A loop phenylalanine, flanked by short helical stretches, is the most distinctive residue of this site on a DUF2066 domain-containing protein from Tolumonas. The increases and decreases in affinity described here are computational estimates, as are all the structures.

Target sequence: MLLSLGWSLPSQAMPERILCWLLDSTAKEQIVPDDKSTRWPQLFNYQSSVSYRFIFPIMDLDDATQIQPATIENAFMSPLLLVSRRYDADKLLLGQLHQQDGEWTLDWQLHDARNDGAVIIRGQARGMQNQLVNQVVAALEAYVQERNSVTVKNVRQLSQIDTGSKLARLETVAPVQSSYFQFY

Starting minibinder, 72 residues: MSLKEKLYEEFKKRNLKIPEFVLENIDLLIGNPKQFVPEFVTELRKELGMSREQAEEVMKGLMKVLREYKEQ

Here is the predicted structure of the unmutated complex.
């Protein structure tokens, strides 16, 4: 009784909080703050939904000593998790924004703040600012949908692939695990 | 001085034996640090029995070596 109802209860109570640690190569202060110095917080916040909410850091002097651009560039999770704690973040979105000839690019990575900063998914986005944000949102929506249905559908189809190459890649590349090193 | 020798010196400064995976996979860090630094941290913790914070300090030194090597 409770187990079935507990699992089927909607997540309407609280959207997932995604704290964005983004670097903007065109800005004086590379780490994108929650203020009006750039449009990125507004563009992401406009895309918040019933499933998730994008938030940006408001850094004090102590945070600035712990989080430098290199901290985000290298995904050093200890200082990022520590500073992110006061935002009650469920996920951390790390990424680097570049602009060339009016086109933006973002190389981003989503980390589980509730699971020791484990990587969940990675992605890339490009275009005008709103197009870039739409692509990030689309990837998050696909992840949420796949998380809810992946066990039945994807495992069945991958086990039927005759070449074995996709199955081998799935077994060696976990979304949050360190299967990228060839020595393993 | 070669990159391999610089890497040996970086680990020697810390009284650490350089793990083989570092030498075998160093080029991954050059291209994709955000992706591979966390993987290196995980493996350093496993092979050298250190905390995540300790492994991150090692990686800070390692990334500095790589940056300086590229500037040559």
């Amino acid at each position: 009784m409770l187990l079935s109802l507990g699992w089927s209860l909607p997540s309407q109570a609280m959207p997932e909080r995604i704290l964005c640690w983004l670097l903007d190569s065109t800005a004086k202060e590379q780490i994108v703050p929650d203020d009006k110095s750039t449009r990125w917080p507004q563009l992401f916040n406009y895309q918040s939904s019933v499933s998730y909410r994008f938030i940006f850091p408001i850094m004090d002097l102590d945070d600035a000593t712990q989080i430098q651009p290199a901290t985000i560039e290298n995904a050093f999770m200890s200082p990022l998790l520590l500073v992110s704690r006061r935002y009650d973040a469920d996920k951390l979105l790390l990424g680097q924004l570049h602009q060339q000839d009016g086109e933006w690019t973002l190389d981003w990575q989503l980390h589980d703040a509730r699971n020791d900063g484990a990587v969940i998914i990675r992605g890339q986005a490009r275009g005008m600012q709103n197009q870039l944000v739409n692509q990030v949102v689309a990837a998050l929506e696909a992840y949420v949908q796949e998380r809810n249905s992946v066990t039945v559908k994807n495992v069945r189809q991958l086990s039927q692939i005759d070449t074995g190459s996709k199955l081998a890649r799935l077994e060696t590349v976990a979304p949050v695990q360190s299967s990228y090193f060839q020595f393993y | 001085m070669s990159l391999k020798e610089k890497l040996y010196e970086e680990f020697k400064k810390r009284n650490l034996k350089i793990p083989e995976f570092v030498l075998e996979n160093i080029d991954l860090l050059i291209g994709n640090p955000k992706q591979f630094v966390p993987e290196f941290v995980t493996e350093l913790r496993k092979e050298l029995g250190m905390s995540r914070e300790q492994a991150e300090e090692v990686m800070k030194g390692l990334m500095k070596v790589l940056r300086e090597y590229k500037e040559q």

The starting binder met that residue, target Phe76, with Val37 in helix 3 and with Glu56, Met59 and Lys60 in helix 4. Binder Arg45 and Arg52 formed salt bridges with target Asp116. Each round mutated the working design, the best obtained up to that point. Throughout, residues numbered above 72 belong to the target and the others to the binder.

## Round 1

Following R45A/K46R/E56L, the binder was predicted to bind far less tightly. Arg45 had paired with target Asp116, while Glu56 had rested against Phe76 and hydrogen-bonded to Ser78 and the Met77 backbone. Neither alanine nor leucine has a side chain capable of such polar interactions, a plausible cause, although no reliable pose emerged to confirm it. Lys46 had made no stable contact.

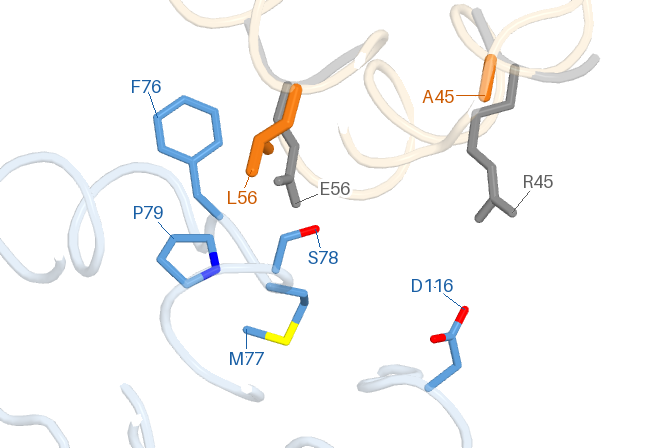
E56L and R45A overlaid on the earlier pose near target Phe76, Ser78 and Asp116, with old side chains gray, new ones orange and target residues blue. The close-ups each come from a single predicted structure, whose polar contacts are dashed; the description keeps to bonds found in a majority of the models.

## Round 2

In silico, the N25I/F36Y/R45E variant's affinity declined sharply relative to the working design, and its placement was uncertain. Of the three original residues, only Arg45 had consistently touched the target. Reversing its charge beside Asp116 may have replaced attraction with repulsion.

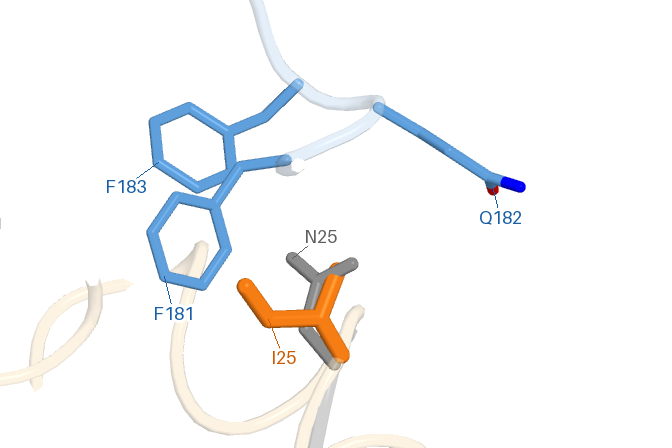
N25I overlaid on the earlier pose, with target Phe181, Gln182 and Phe183.

## Round 3

Predicted affinity following F21Y/P33A/Q35N, with the working design as reference, decreased greatly. Gln35 had lain against target Arg122, Pro33 had grazed Glu73 and Asn74, and Phe21 had no regular partner. Losing proline's rigidity or glutamine's reach could have mattered, but the model was too uncertain to tell.

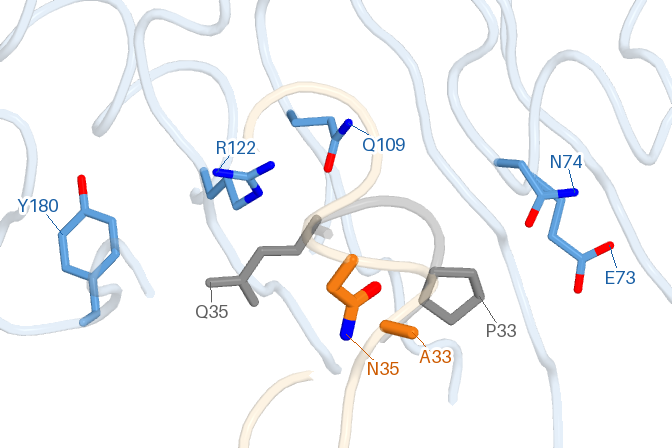
Q35N and P33A with target Glu73, Asn74 and Arg122.

## Round 4

The predicted effect of E39M/E43M/E56Q on affinity was strongly detrimental, and no dependable pose was found. Glu39 had lacked a stable contact, and Glu43 had only brushed target Phe181. Glutamine preserves the shape of Glu56, so the carboxylate itself may have mattered beside Met77 and Ser78, though the two methionines confounded that reading.

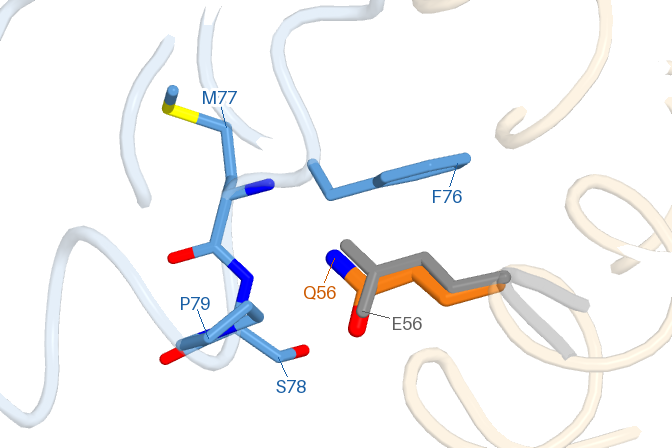
E56Q overlaid on the earlier pose, with target Phe76, Met77 and Ser78.

## Round 5

With F40M/K46I, the binder was expected to hold the target much less tightly, and it could not be placed with confidence. Neither Phe40 nor Lys46, both in helix 3, had steadily engaged the target, so the contacts did not explain the loss.

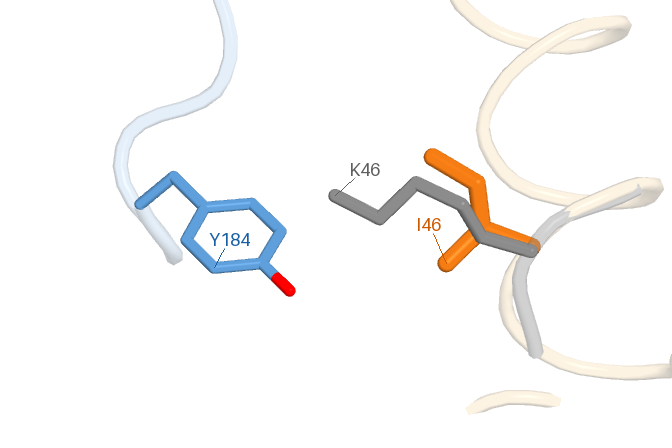
K46I overlaid on the earlier pose, with target Tyr184.

## Round 6

The K34D/P38F variant's computed affinity fell far below that of the working design. From its loop, Lys34 had formed a salt bridge with target Asp107, hydrogen-bonded to Glu73, Gln96 and Gln109, and touched Leu94. Pro38 had sat against Ala75. A short, acidic aspartate probably suited those acidic neighbours poorly, and phenylalanine may have crowded the proline's space; no credible pose distinguished these possibilities.

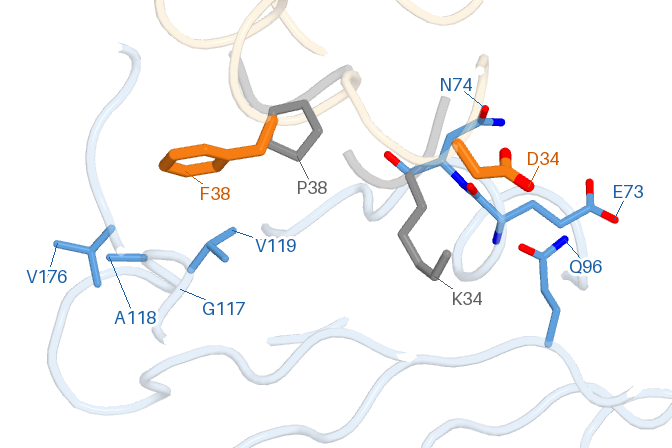
K34D and P38F overlaid on the earlier pose, with target Glu73, Asn74, Gln96 and Val119.

## Round 7

Modelled affinity following R45M/E56V dropped steeply against the working design, leaving the binding mode unresolved. Methionine cannot form a salt bridge with target Asp116, nor can valine's side chain hydrogen-bond to Met77 and Ser78. As in round 1, positions 45 and 56 changed together, so their effects were inseparable.

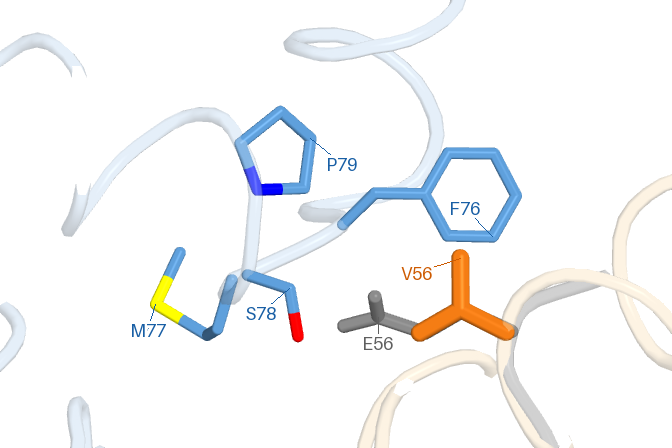
E56V overlaid on the earlier pose, with target Phe76, Met77 and Ser78.

## Round 8

The expected effect of F40W/M63S on affinity was severely unfavourable, with no trustworthy pose. Phe40 had no consistent target partner, and Met63 in helix 4 had scarcely reached Asn74. These contacts offered little explanation, although exchanging large hydrophobic residues can disturb a binder's own packing.

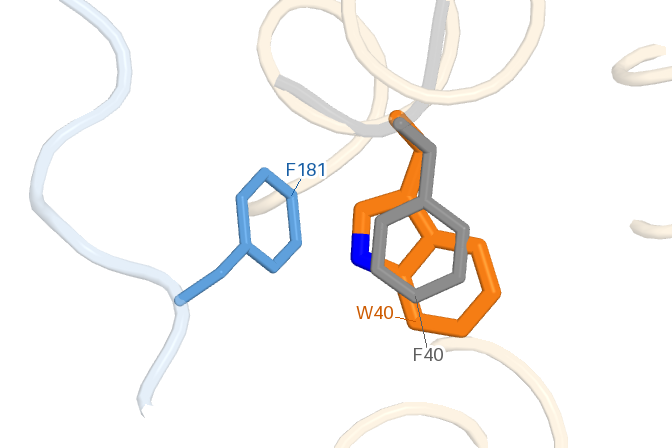
F40W overlaid on the earlier pose, with target Phe181.

## Round 9

After V37T/E53Y, the binder was predicted to bind much more weakly, in no well-defined orientation. Val37 had packed against target Asn74 and Phe76, and Glu53 against Ser78. Threonine swaps a valine methyl for a hydroxyl, possibly a poor match for the aromatic ring, but the bulky tyrosine could also have contributed.

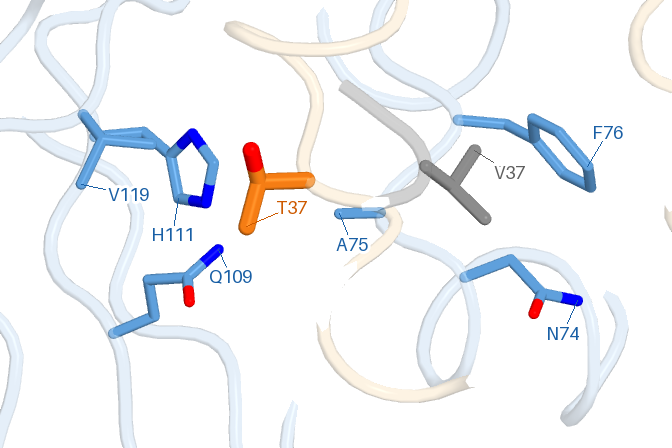
V37T overlaid on the earlier pose, with target Asn74, Ala75 and Phe76.

## Round 10

In silico, E39T/K46R lowered affinity drastically relative to the working design, and the pose became unreliable. Neither original side chain had a lasting target contact to account for this. Threonine's modest helix propensity was one possible factor.

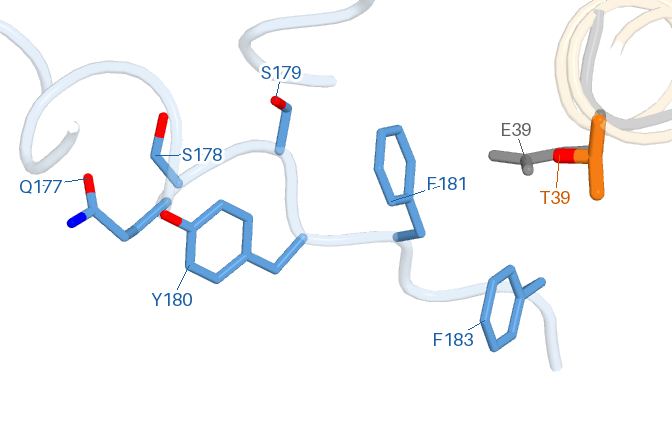
E39T with target Gln177, Tyr180, Phe181 and Phe183.

## Round 11

Measured against the working design in the calculations, predicted affinity following E53Y/E56T decreased substantially. Both helix 4 glutamates had touched target Ser78. Threonine is polar but perhaps too short to reproduce the hydrogen bonds of Glu56, although the variant gave no convincing pose in which to check this.

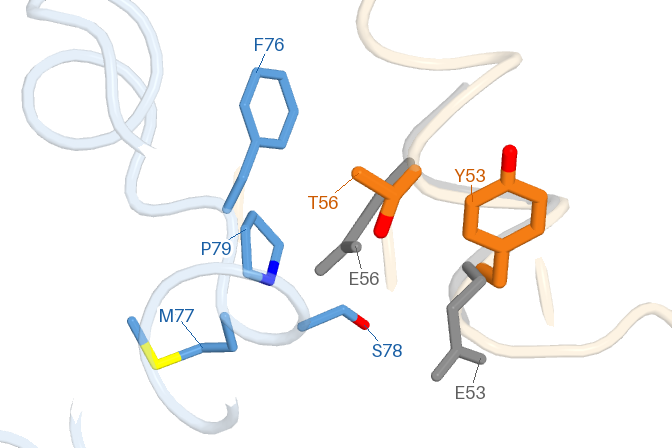
E56T and E53Y overlaid on the earlier pose, with target Phe76, Met77 and Ser78.

## Round 12

The predicted effect of F40Y/R52M on affinity was beneficial, and this variant became the working design. Arg52 had hydrogen-bonded to target Ser78 and paired with Asp116; Met52 instead packed against both and against Met77, suggesting that this spot accommodated a flexible nonpolar chain. Tyr40 reached Leu167, whereas Phe40 had lacked a steady partner. Neither mutation was tested alone.

The pose also shifted. Binder Lys34 gained a salt bridge with Glu73 and contact with Asn74, but lost its backbone-to-backbone bond with Glu73, its Leu94 contact and its Asp107 salt bridge. Gln35 gained a backbone hydrogen bond with Arg122.

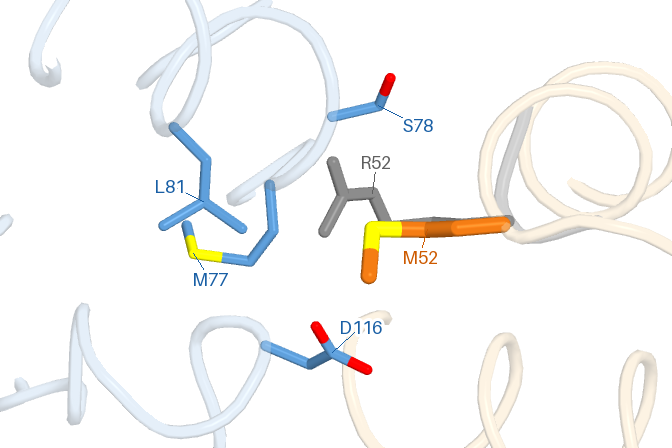
R52M with target Met77, Ser78, Leu81 and Asp116, the old binder overlaid on the new pose.

## Round 13

Following F36Y/E39D, the binder was predicted to bind far less tightly than the new working design, and its position was uncertain. In the shifted pose, Phe36 had packed against target Arg122, while Glu39 had formed a salt bridge with it and touched Leu167. Aspartate keeps the charge but may have lacked the reach; the added hydroxyl at position 36 was another candidate.

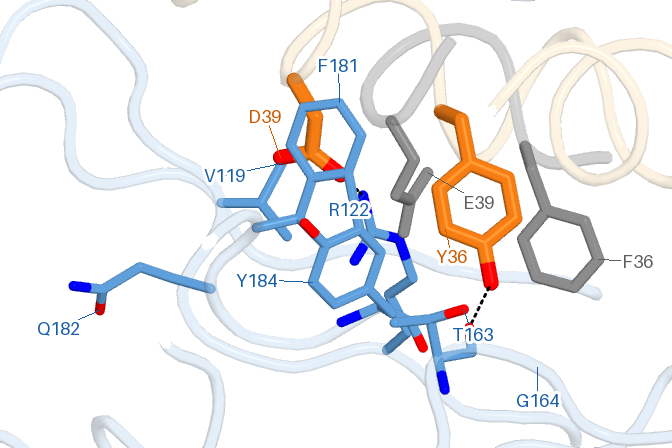
E39D and F36Y with target Val119, Arg122 and Thr163.

## Round 14

In silico, the E24K/V37I/R45K variant's affinity improved over the working design, which it replaced. Ile37 retained valine's contacts with target Asn74 and Phe76, and its extra carbon may have filled that space better. Lys45 made no stable contact, so the Arg45 salt bridge with Asp116 was dispensable in this background. Position 24 had no steady partner before or after. The pose moved again, and Lys34 lost contact with Asn74. The gain could not be assigned to one mutation.

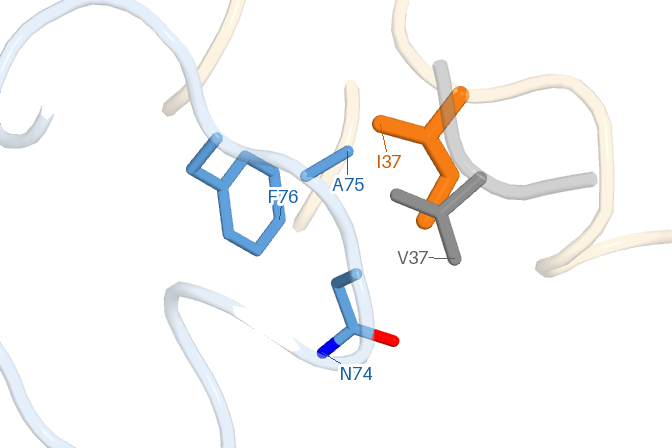
V37I with target Asn74, Ala75 and Phe76.

## Round 15

Computed affinity following E39A/E53K, relative to the working design, decreased greatly, and no reliable complex formed. Glu39 had by then packed against target Val119 and Ile161 while pairing with Arg122, whereas Glu53 had only grazed Ser78. Losing both length and charge at position 39 was the likelier cause.

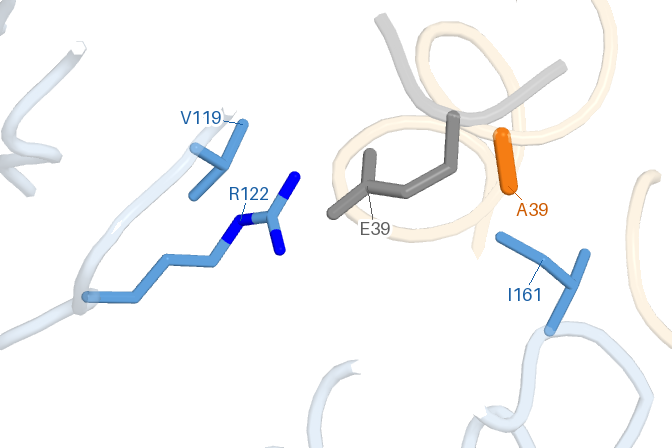
E39A overlaid on the earlier pose, with target Val119, Arg122 and Ile161.

## Round 16

The modelled effect of Q35L/E56M/M63W on affinity was highly detrimental, leaving the pose in doubt. Gln35 had made a backbone hydrogen bond with target Arg122, and Met63 had lightly touched Asn74 and Phe76. Methionine presumably could not replace the bonds from Glu56 to the Met77 and Ser78 backbone, and tryptophan may have added unwelcome bulk.

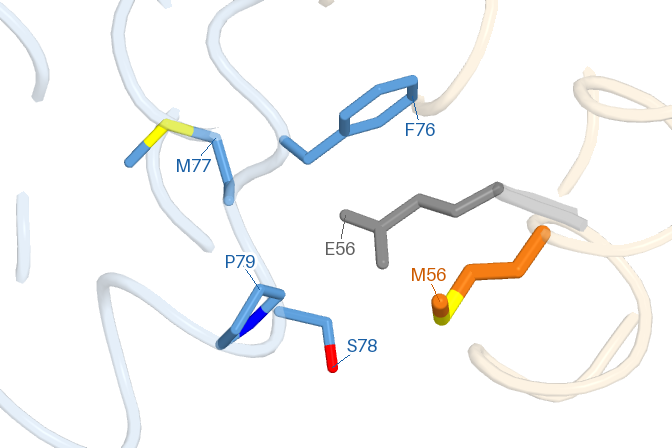
E56M overlaid on the earlier pose, with target Phe76, Met77 and Ser78.

## Round 17

With L28V/E39Q/E56V, the binder was expected to bind much less tightly, again without a dependable pose. Leu28 in helix 2 had only skimmed target Ile161 and Thr163. The other mutations removed two carboxylates, one paired with Arg122 and one bonded to the Met77 and Ser78 backbone, and either loss might have sufficed.

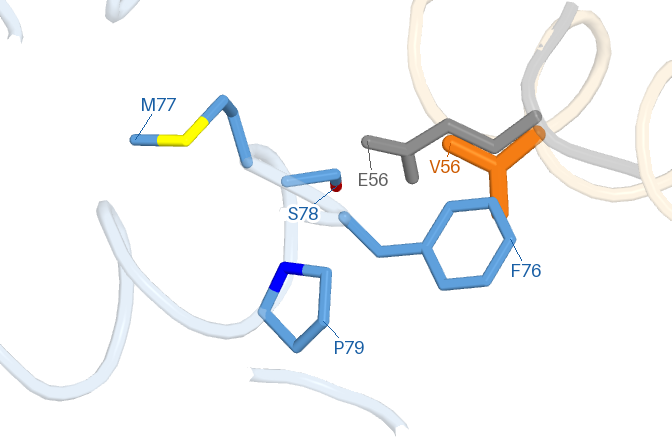
E56V overlaid on the earlier pose, with target Phe76, Met77, Ser78 and Pro79.

## What the predictions favoured

The best design came from round 14 and carried E24K/V37I/F40Y/R45K/R52M. It was predicted to bind far more tightly than the starting design, through a confidently modelled interface.

Final sequence: MSLKEKLYEEFKKRNLKIPEFVLKNIDLLIGNPKQFIPEYVTELKKELGMSMEQAEEVMKGLMKVLREYKEQ

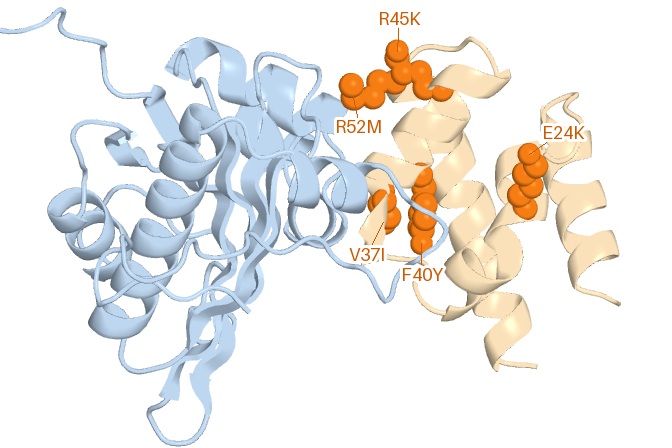
The final complex, with the target pale blue, the binder pale orange and side chains differing from the start as orange spheres.

The predictions favoured covering target Phe76 with a branched nonpolar residue at binder position 37, alongside Glu56 and Lys60. Glu56 also hydrogen-bonded to the Met77 and Ser78 backbone, and every variant replacing it fared much worse, though always with accompanying mutations. The same was true of Glu39, which in the final model paired with Arg122 and lay against Val119 and Ile161.

Methionine suited position 52, against target Met77, Ser78, Leu81 and Asp116. Binder Phe21 and Tyr40 supplied aromatic packing on Ile161, Phe36 and Gln35 met Arg122, Lys34 paired with Glu73, and the compact Pro38 fitted against Ala75, His111 and Val119.

On this evidence, the changes to avoid were shortening or neutralising glutamates 39 and 56, a polar residue at 37, and an acid at 34 combined with bulk at 38. At position 45, only designs retaining a positive charge fared well in the models, even though the salt bridge itself was not required.